# Recognition of a phage tail tube protein by a helical minibinder

The target was a phage tail tube protein, the subunit of the tube through which a bacteriophage delivers its genome. The site under study was a surface of beta strands and neighboring loops, offering both nonpolar and charged side chains.

Target sequence: MKNRIAGTCFISVDGDQLELAGKLTCSLDLSEKEGLAGLSGVAGYKETPRVPFIDIEVFVPKGFPMDKLSSADDMVVTAELANGMTGVLSQAWVAGAKELDAAEGKMNLKFEGKDGKWI

Starting sequence of the 69-residue binder: SLPEEKRALRTTGELIGLAKKTDDVKVVASYYLLALKAKKDAEVEDPFIEEVINRRIDPIKRRLIKVAN

The two are predicted to dock like this:
């Protein structure tokens, strides 16, 4: 699959596989850099910490791990992309409110965590 | 190597999923031993990857203890 553009393959949370219903966006960087300009050109950069995340829309079938997602704060979330890349978010929790769309059977989940890495 | 470490991540993830689906102590024990073997065979050196694998293996061990009682 050498020319395969990144898409979604598998999302798992501690062995529970989630079924994507829509978009996956993620950022696993623990910091971001901002360039600083001086009077004589670029002077350097500053680096600001940030929270890594995996933000997904999923289907909510019978047996969905609702209680685990509500209370756990030490999850491992993996996203295996179609292009062979795997994003891993560790010591993760669900940020914000979880809102079930009962008519569509879908839920948005933003996982945040203490650490993240592409492998 | 990274390909070996990725396989261990996938294998241990599958094994914890399988371990949740059975109460048979012998079967859960076999999944635990396979997960340990997968970690050993990968010769994991990256501390981040090792921690993630351990977070998958530990629940299998806890499951084994639970079904053994």
């Amino acid at each position: 699959m050498k020319n395969r553009i990144a898409g979604t393959c598998f999302i798992s949370v501690d062995g529970d596989q989630l079924e994507l219903a829509g978009k996956l966006t993620c950022s696993l960087d623990l910091s971001e850099k901002e360039g600083l300009a001086g009077l004589s050109g670029v002077a350097g950069y500053k680096e600001t910490p940030r929270v890594p995340f995996i933000d997904i829309e999923v289907f909510v079938p019978k047996g969905f791990p609702m209680d685990k997602l509500s209370s756990a704060d030490d999850m491992v979330v993996t996203a295996e992309l179609a292009n062979g890349m795997t994003g891993v978010l560790s010591q993760a929790w669900v940020a914000g409110a979880k809102e079930l769309d009962a008519a569509e059977g879908k839920m948005n989940l933003k996982f945040e965590g203490k650490d993240g890495k592409w492998i | 190597s990274l390909p070996e470490e990725k396989r261990a991540l996938r294998t241990t993830g599958e094994l914890i999923g399988l371990a949740k689906k059975t109460d048979d102590v012998k079967v859960v024990a076999s999944y635990y031993l396979l997960a340990l073997k997968a970690k050993k065979d990968a010769e994991v050196e990256d501390p981040f990857i090792e921690e993630v694998i351990n977070r998958r293996i530990d629940p299998i061990k806890r499951r084994l203890i639970k079904v053994a009682n």

All structures and effects on binding described here were computed, and are plausible estimates rather than measurements. Each variant was made from the current lead, initially the starting design, and compared with it.

## The beginning of helix 1

The first edit was R10->E, in binder helix 1, and predicted affinity was neither raised nor lowered. The starting design could not be placed reliably on the target, so the arginine had no contacts to compare. The glutamate found no lasting partner, and the edit was set aside.

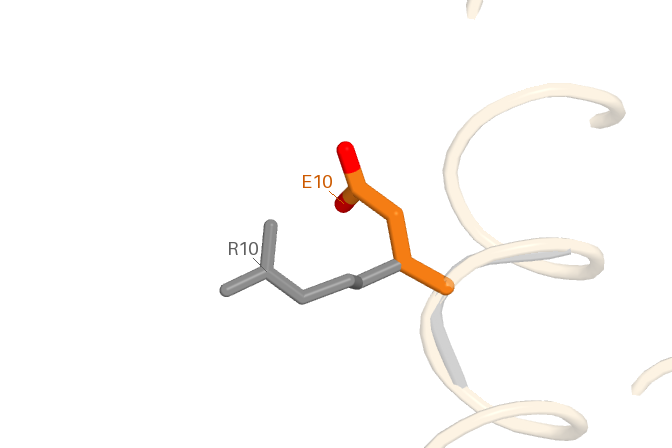
R10->E, with the old binder overlaid on the new pose, the old side chain gray and the new one orange; target residues, blue in close-ups, are too distant to appear here. Dashes in these pictures mark polar contacts in a single prediction; the text goes by what most predictions agree on, which may be fewer bonds.

Next, R10->K was examined, and modelled binding was essentially unaffected. The lysine formed a salt bridge with target E80, but that pairing was apparently not enough to improve an uncertainly placed binder. R10 was retained.

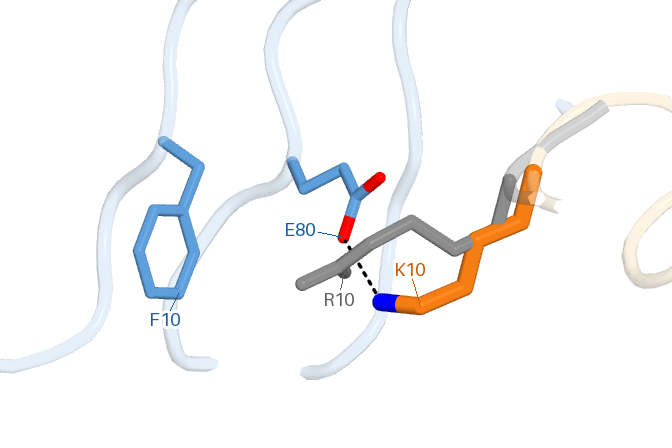
R10->K beside target F10 and E80.

For the L9->T variant, binding was predicted to deteriorate. Threonine is smaller than leucine and less suited to a helix, which may have mattered, but neither design had a dependable pose from which to read contacts.

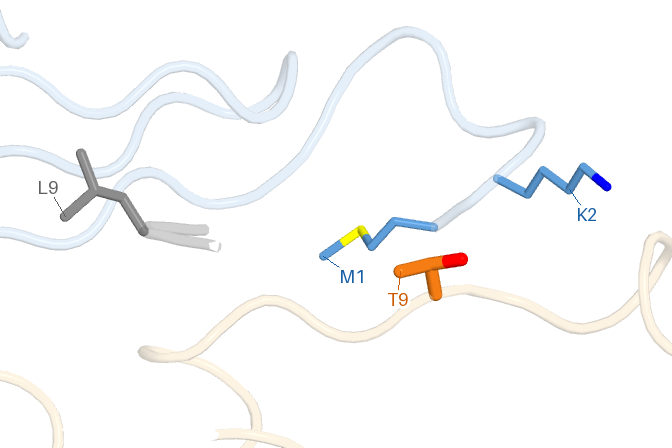
L9->T near target M1 and K2, with the old binder overlaid on the new pose.

With K6->Y in place, the target was expected to be engaged less well than by the current lead. An aromatic ring replaced a flexible, positive side chain. Placement was uncertain both before and after, so contacts could not explain the loss.

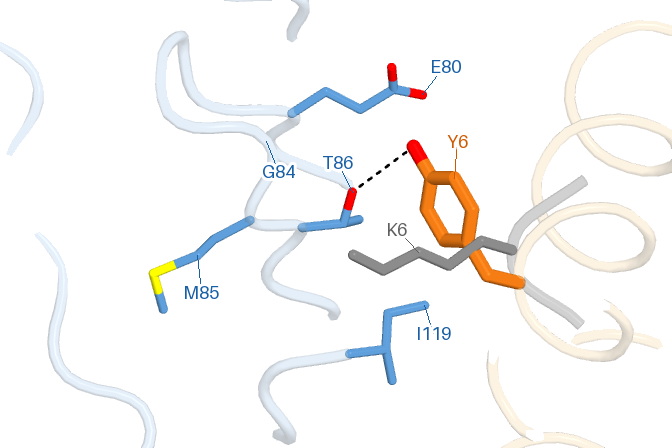
K6->Y with target E80, G84, M85, T86 and I119.

## Along helices 1 and 3

I49->M, applied to helix 3, yielded a binder computed to be about equivalent to the current lead. Exchanging a branched nonpolar side chain for a more flexible one left the binding mode unresolved, and the starting design remained the lead.

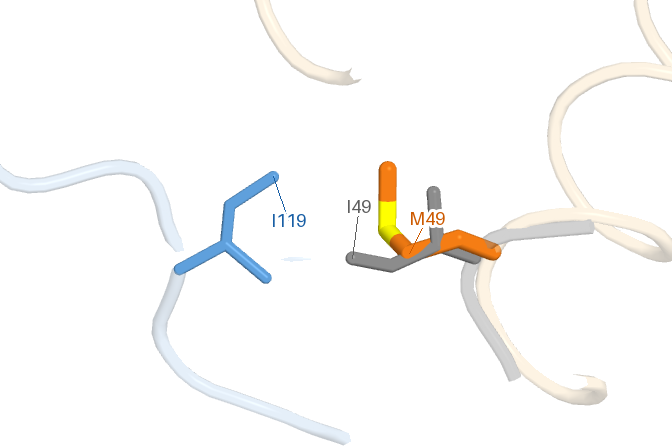
I49->M beside target I119.

The next edit was K20->D, near the end of helix 1, and predicted affinity was raised. The binder could now be placed on the target, although the aspartate itself held no steady contact. Reversing the charge may have favored this placement indirectly. The edit was carried forward.

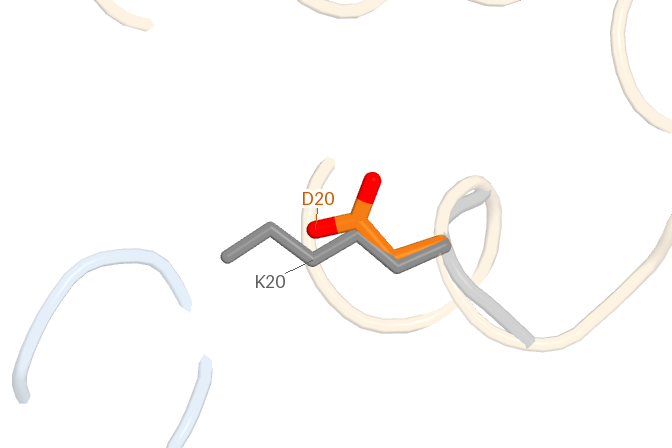
K20->D, with the old binder overlaid on the new pose and no target residue near enough to draw.

When P59->K was examined, modelled binding was enhanced. The proline in helix 3 had no lasting partner, whereas the lysine lay against target D74 and formed a salt bridge with it. Binder R55 lost its own bridge to that aspartate, and binder V52 lost its packing against target V88. Both the new charge and the removal of a helix-disrupting proline may have helped. This variant became the current lead.

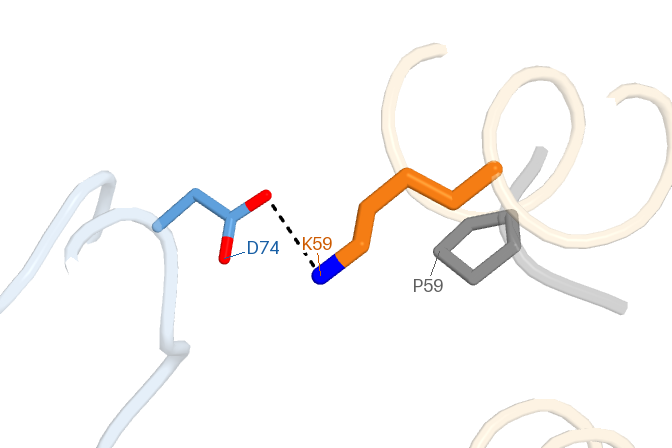
P59->K beside target D74.

## The middle and end of helix 1

For the D20->K variant, which restored the original lysine, predicted binding deteriorated sharply. Unlike the aspartate, which had no steady partner, the lysine hydrogen-bonded to the backbone of target D14. However, the binder shifted, losing the backbone hydrogen bond from its G13 to target G15 and the salt bridge from its R56 to target D14. The rearrangement seemingly cost more than the new bond supplied.

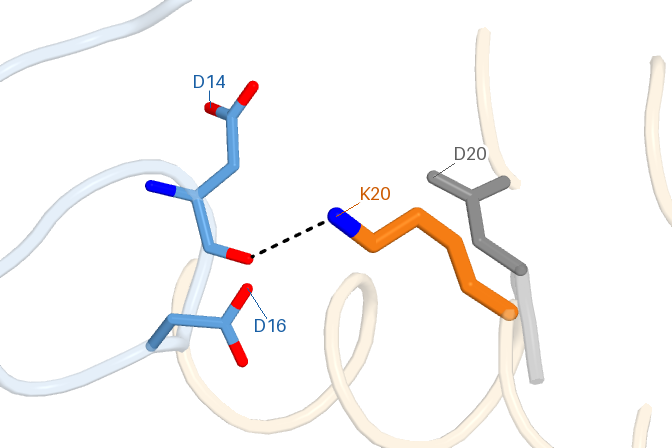
D20->K with target D14 and D16.

With E14->G in place, the target was engaged far worse in the prediction. The glutamate had only grazed target G15, yet with glycine the binder had no reliable placement. So slight a contact hardly explained the loss; glycine may instead have destabilized helix 1.

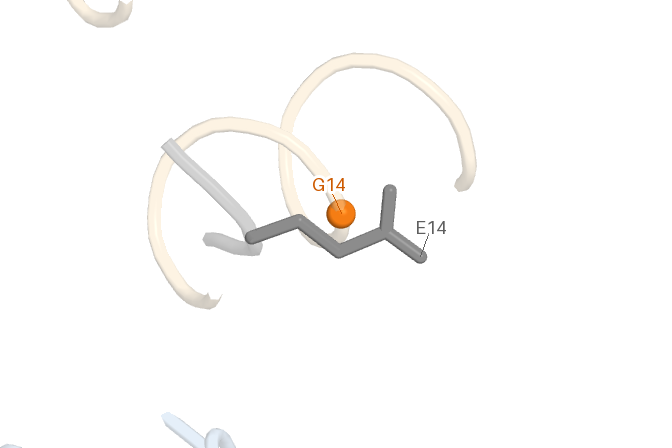
E14->G, with the old binder overlaid on the new pose and no target residue within drawing range.

I16->F yielded a binder predicted to be much looser. The isoleucine had rested against target D14, and with phenylalanine the pose became uncertain. The larger, rigid ring plausibly did not fit where helix 1 met this target loop.

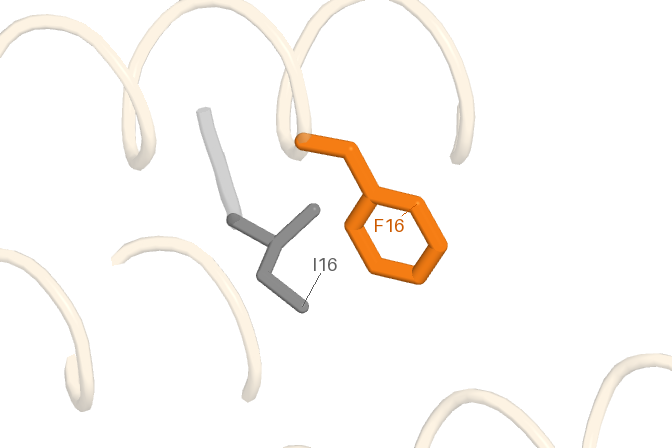
I16->F, with the old binder overlaid on the new pose and no target residue close enough to show.

## Between the target's strands and acidic loops

The next edit was R56->Y, in helix 3, and predicted affinity was greatly raised. The arginine had bridged to target D14 and packed against target V76; the tyrosine kept only the packing. Binder K59 took over the pairing with target D14, and binder V52 regained target V88. Binder L2 left target I119, and the backbone bond between binder G13 and target G15 was lost.

An aromatic ring probably suited the nonpolar valine better, while the nearby lysine could still satisfy the aspartate. The edit joined K20->D and P59->K in the current lead.

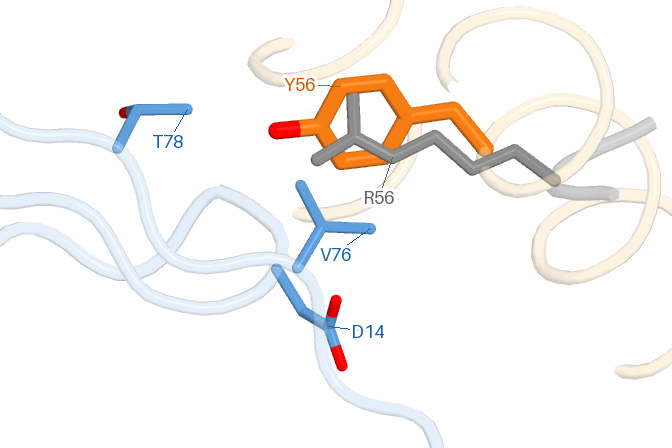
R56->Y with target D14, V76 and T78.

D20->K was examined again in this background, and computed binding was essentially unaffected. The aspartate had by now formed a salt bridge with target K68. The lysine instead bridged to target D16 and hydrogen-bonded to the backbone of target D14, while binder K21 and I16 lost their respective contacts with those residues. These exchanges may have balanced, and the cost of this edit evidently depended on the rest of the interface. D20 was retained.

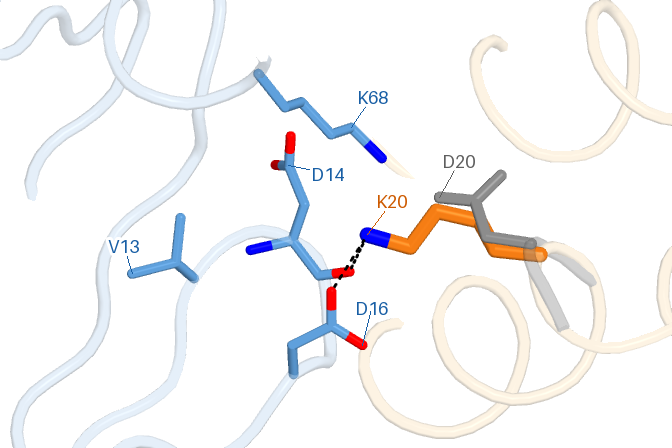
D20->K with target V13, D14, D16 and K68.

## The face of helix 3

For the R55->Q variant, binding was predicted to persist about unchanged. The arginine had lain against target Q91 and hydrogen-bonded to it, whereas glutamine merely brushed target V76, S90 and Q91. The arginine's contacts therefore seemed dispensable, though the lead kept R55.

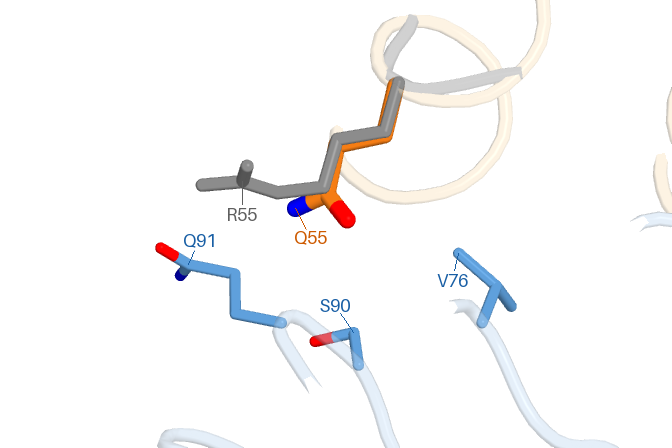
R55->Q with target V76, S90 and Q91.

With K59->Y in place, modelled engagement of the target was far worse than with the current lead. The lysine had packed against target D14, bridged to both target D14 and D74, and hydrogen-bonded to the latter's backbone. Tyrosine only skimmed target K68. Binder R55 picked up a bridge to target D74, but this apparently could not replace a positive charge linking two acidic loops.

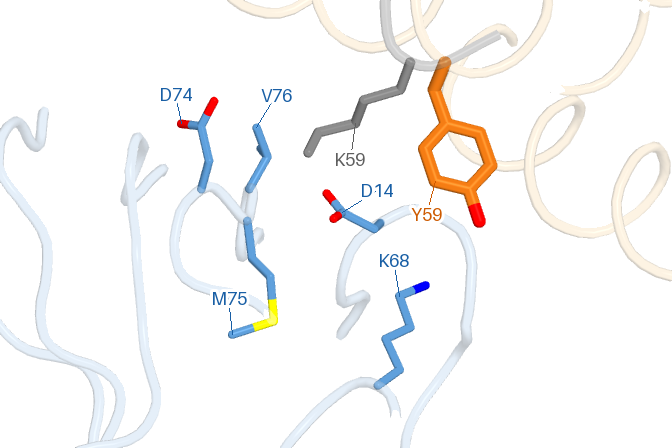
K59->Y with target D14, K68, D74, M75 and V76.

F48->L yielded a binder expected to be much looser. The phenylalanine had spread across target V88, D115, G116, K117 and I119, while leucine reached only K117 and I119. Binder V52 also lost target V76. New contacts, from binder E51 to target K117 and from binder R55 to target V76 and S90, did not compensate. The broad, flat ring probably covered these strands in a way that leucine could not.

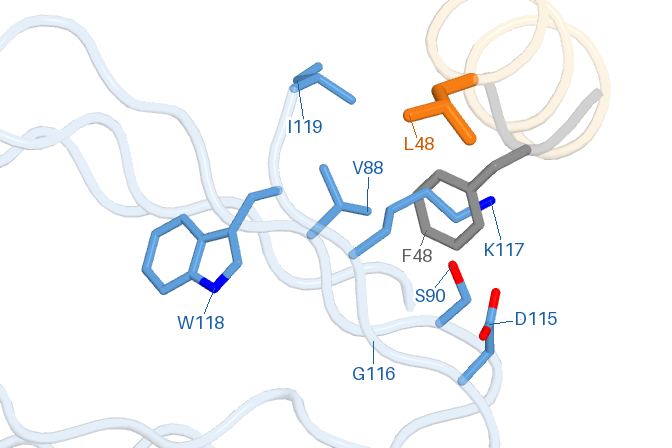
F48->L with target V88, S90 and D115 through I119.

## The face of helix 1

The next edit was D20->Y, and predicted affinity was lowered. Tyrosine gave up the aspartate's salt bridge with target K68 and found no stable partner, while binder K21 lost its bridge to target D16. Unlike lysine in the same background, it offered no replacement pairing, which may explain the difference.

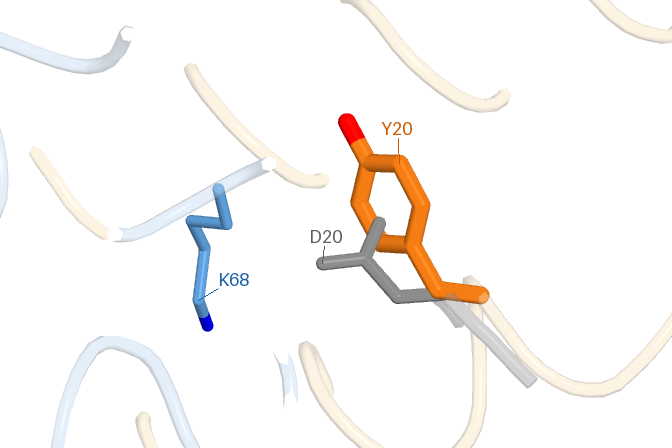
D20->Y near target K68.

When G13->H was examined, computed binding was greatly diminished. Glycine had lightly touched target D14 and G15; histidine pressed against target G15 and hydrogen-bonded to target S12. Binder Y56 also gained a hydrogen bond to target T78. However, binder D20 came close to the like-charged target D16, and binder K6, K21 and I49 lost contacts with target G84, D16 and I119, respectively. Added bulk at this close approach probably disturbed the wider fit.

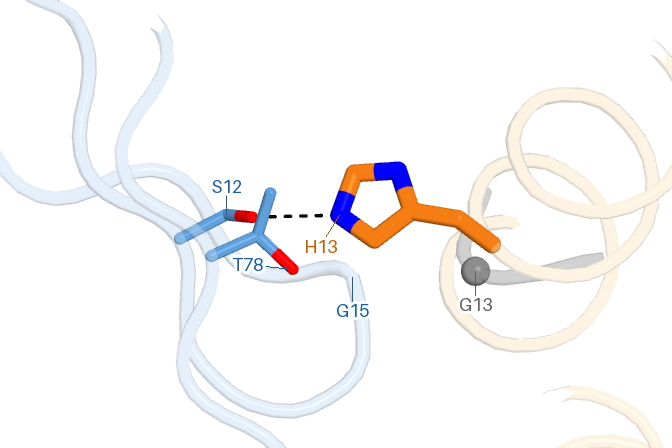
G13->H with target S12, G15 and T78.

## The interface as a whole

The best design overall combined K20->D, P59->K and R56->Y. It was predicted to bind far better than the starting design, with a confidently modelled interface.

Final sequence: SLPEEKRALRTTGELIGLADKTDDVKVVASYYLLALKAKKDAEVEDPFIEEVINRYIDKIKRRLIKVAN

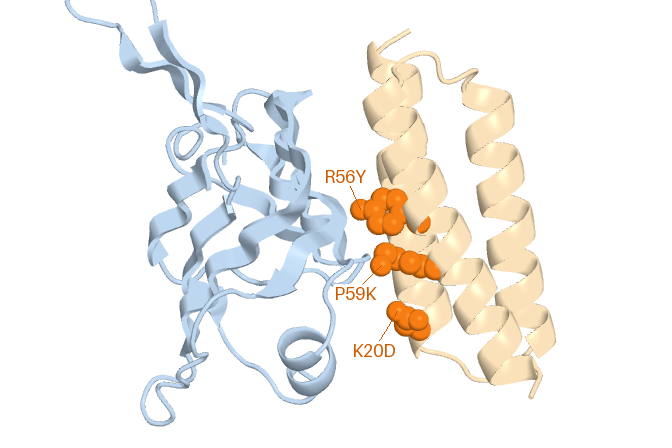
The final complex, with the target pale blue, the binder pale orange and the side chains that differ from the start as orange spheres.

The predictions favored a binder whose helix 3 laid aromatic and nonpolar side chains across the target's strands: F48 over the patch around target V88 and I119, and Y56 on target V76, accompanied by binder I49 and V52. They also favored a long, positive side chain at binder position 59, between target D14 and D74. Further salt bridges ran from binder R10, K21, D46 and R62 to target E80, D16, K117 and D74, respectively, though their individual value in this design was untested.

On helix 1, the predictions favored a minimal residue at 13, glutamate over glycine at 14, isoleucine at 16 and aspartate at 20, where lysine was tolerated only once Y56 was present. They disfavored bulky rings at binder positions 13 and 16, leucine in place of the ring at 48, and tyrosine in place of the charge at 20 or 59.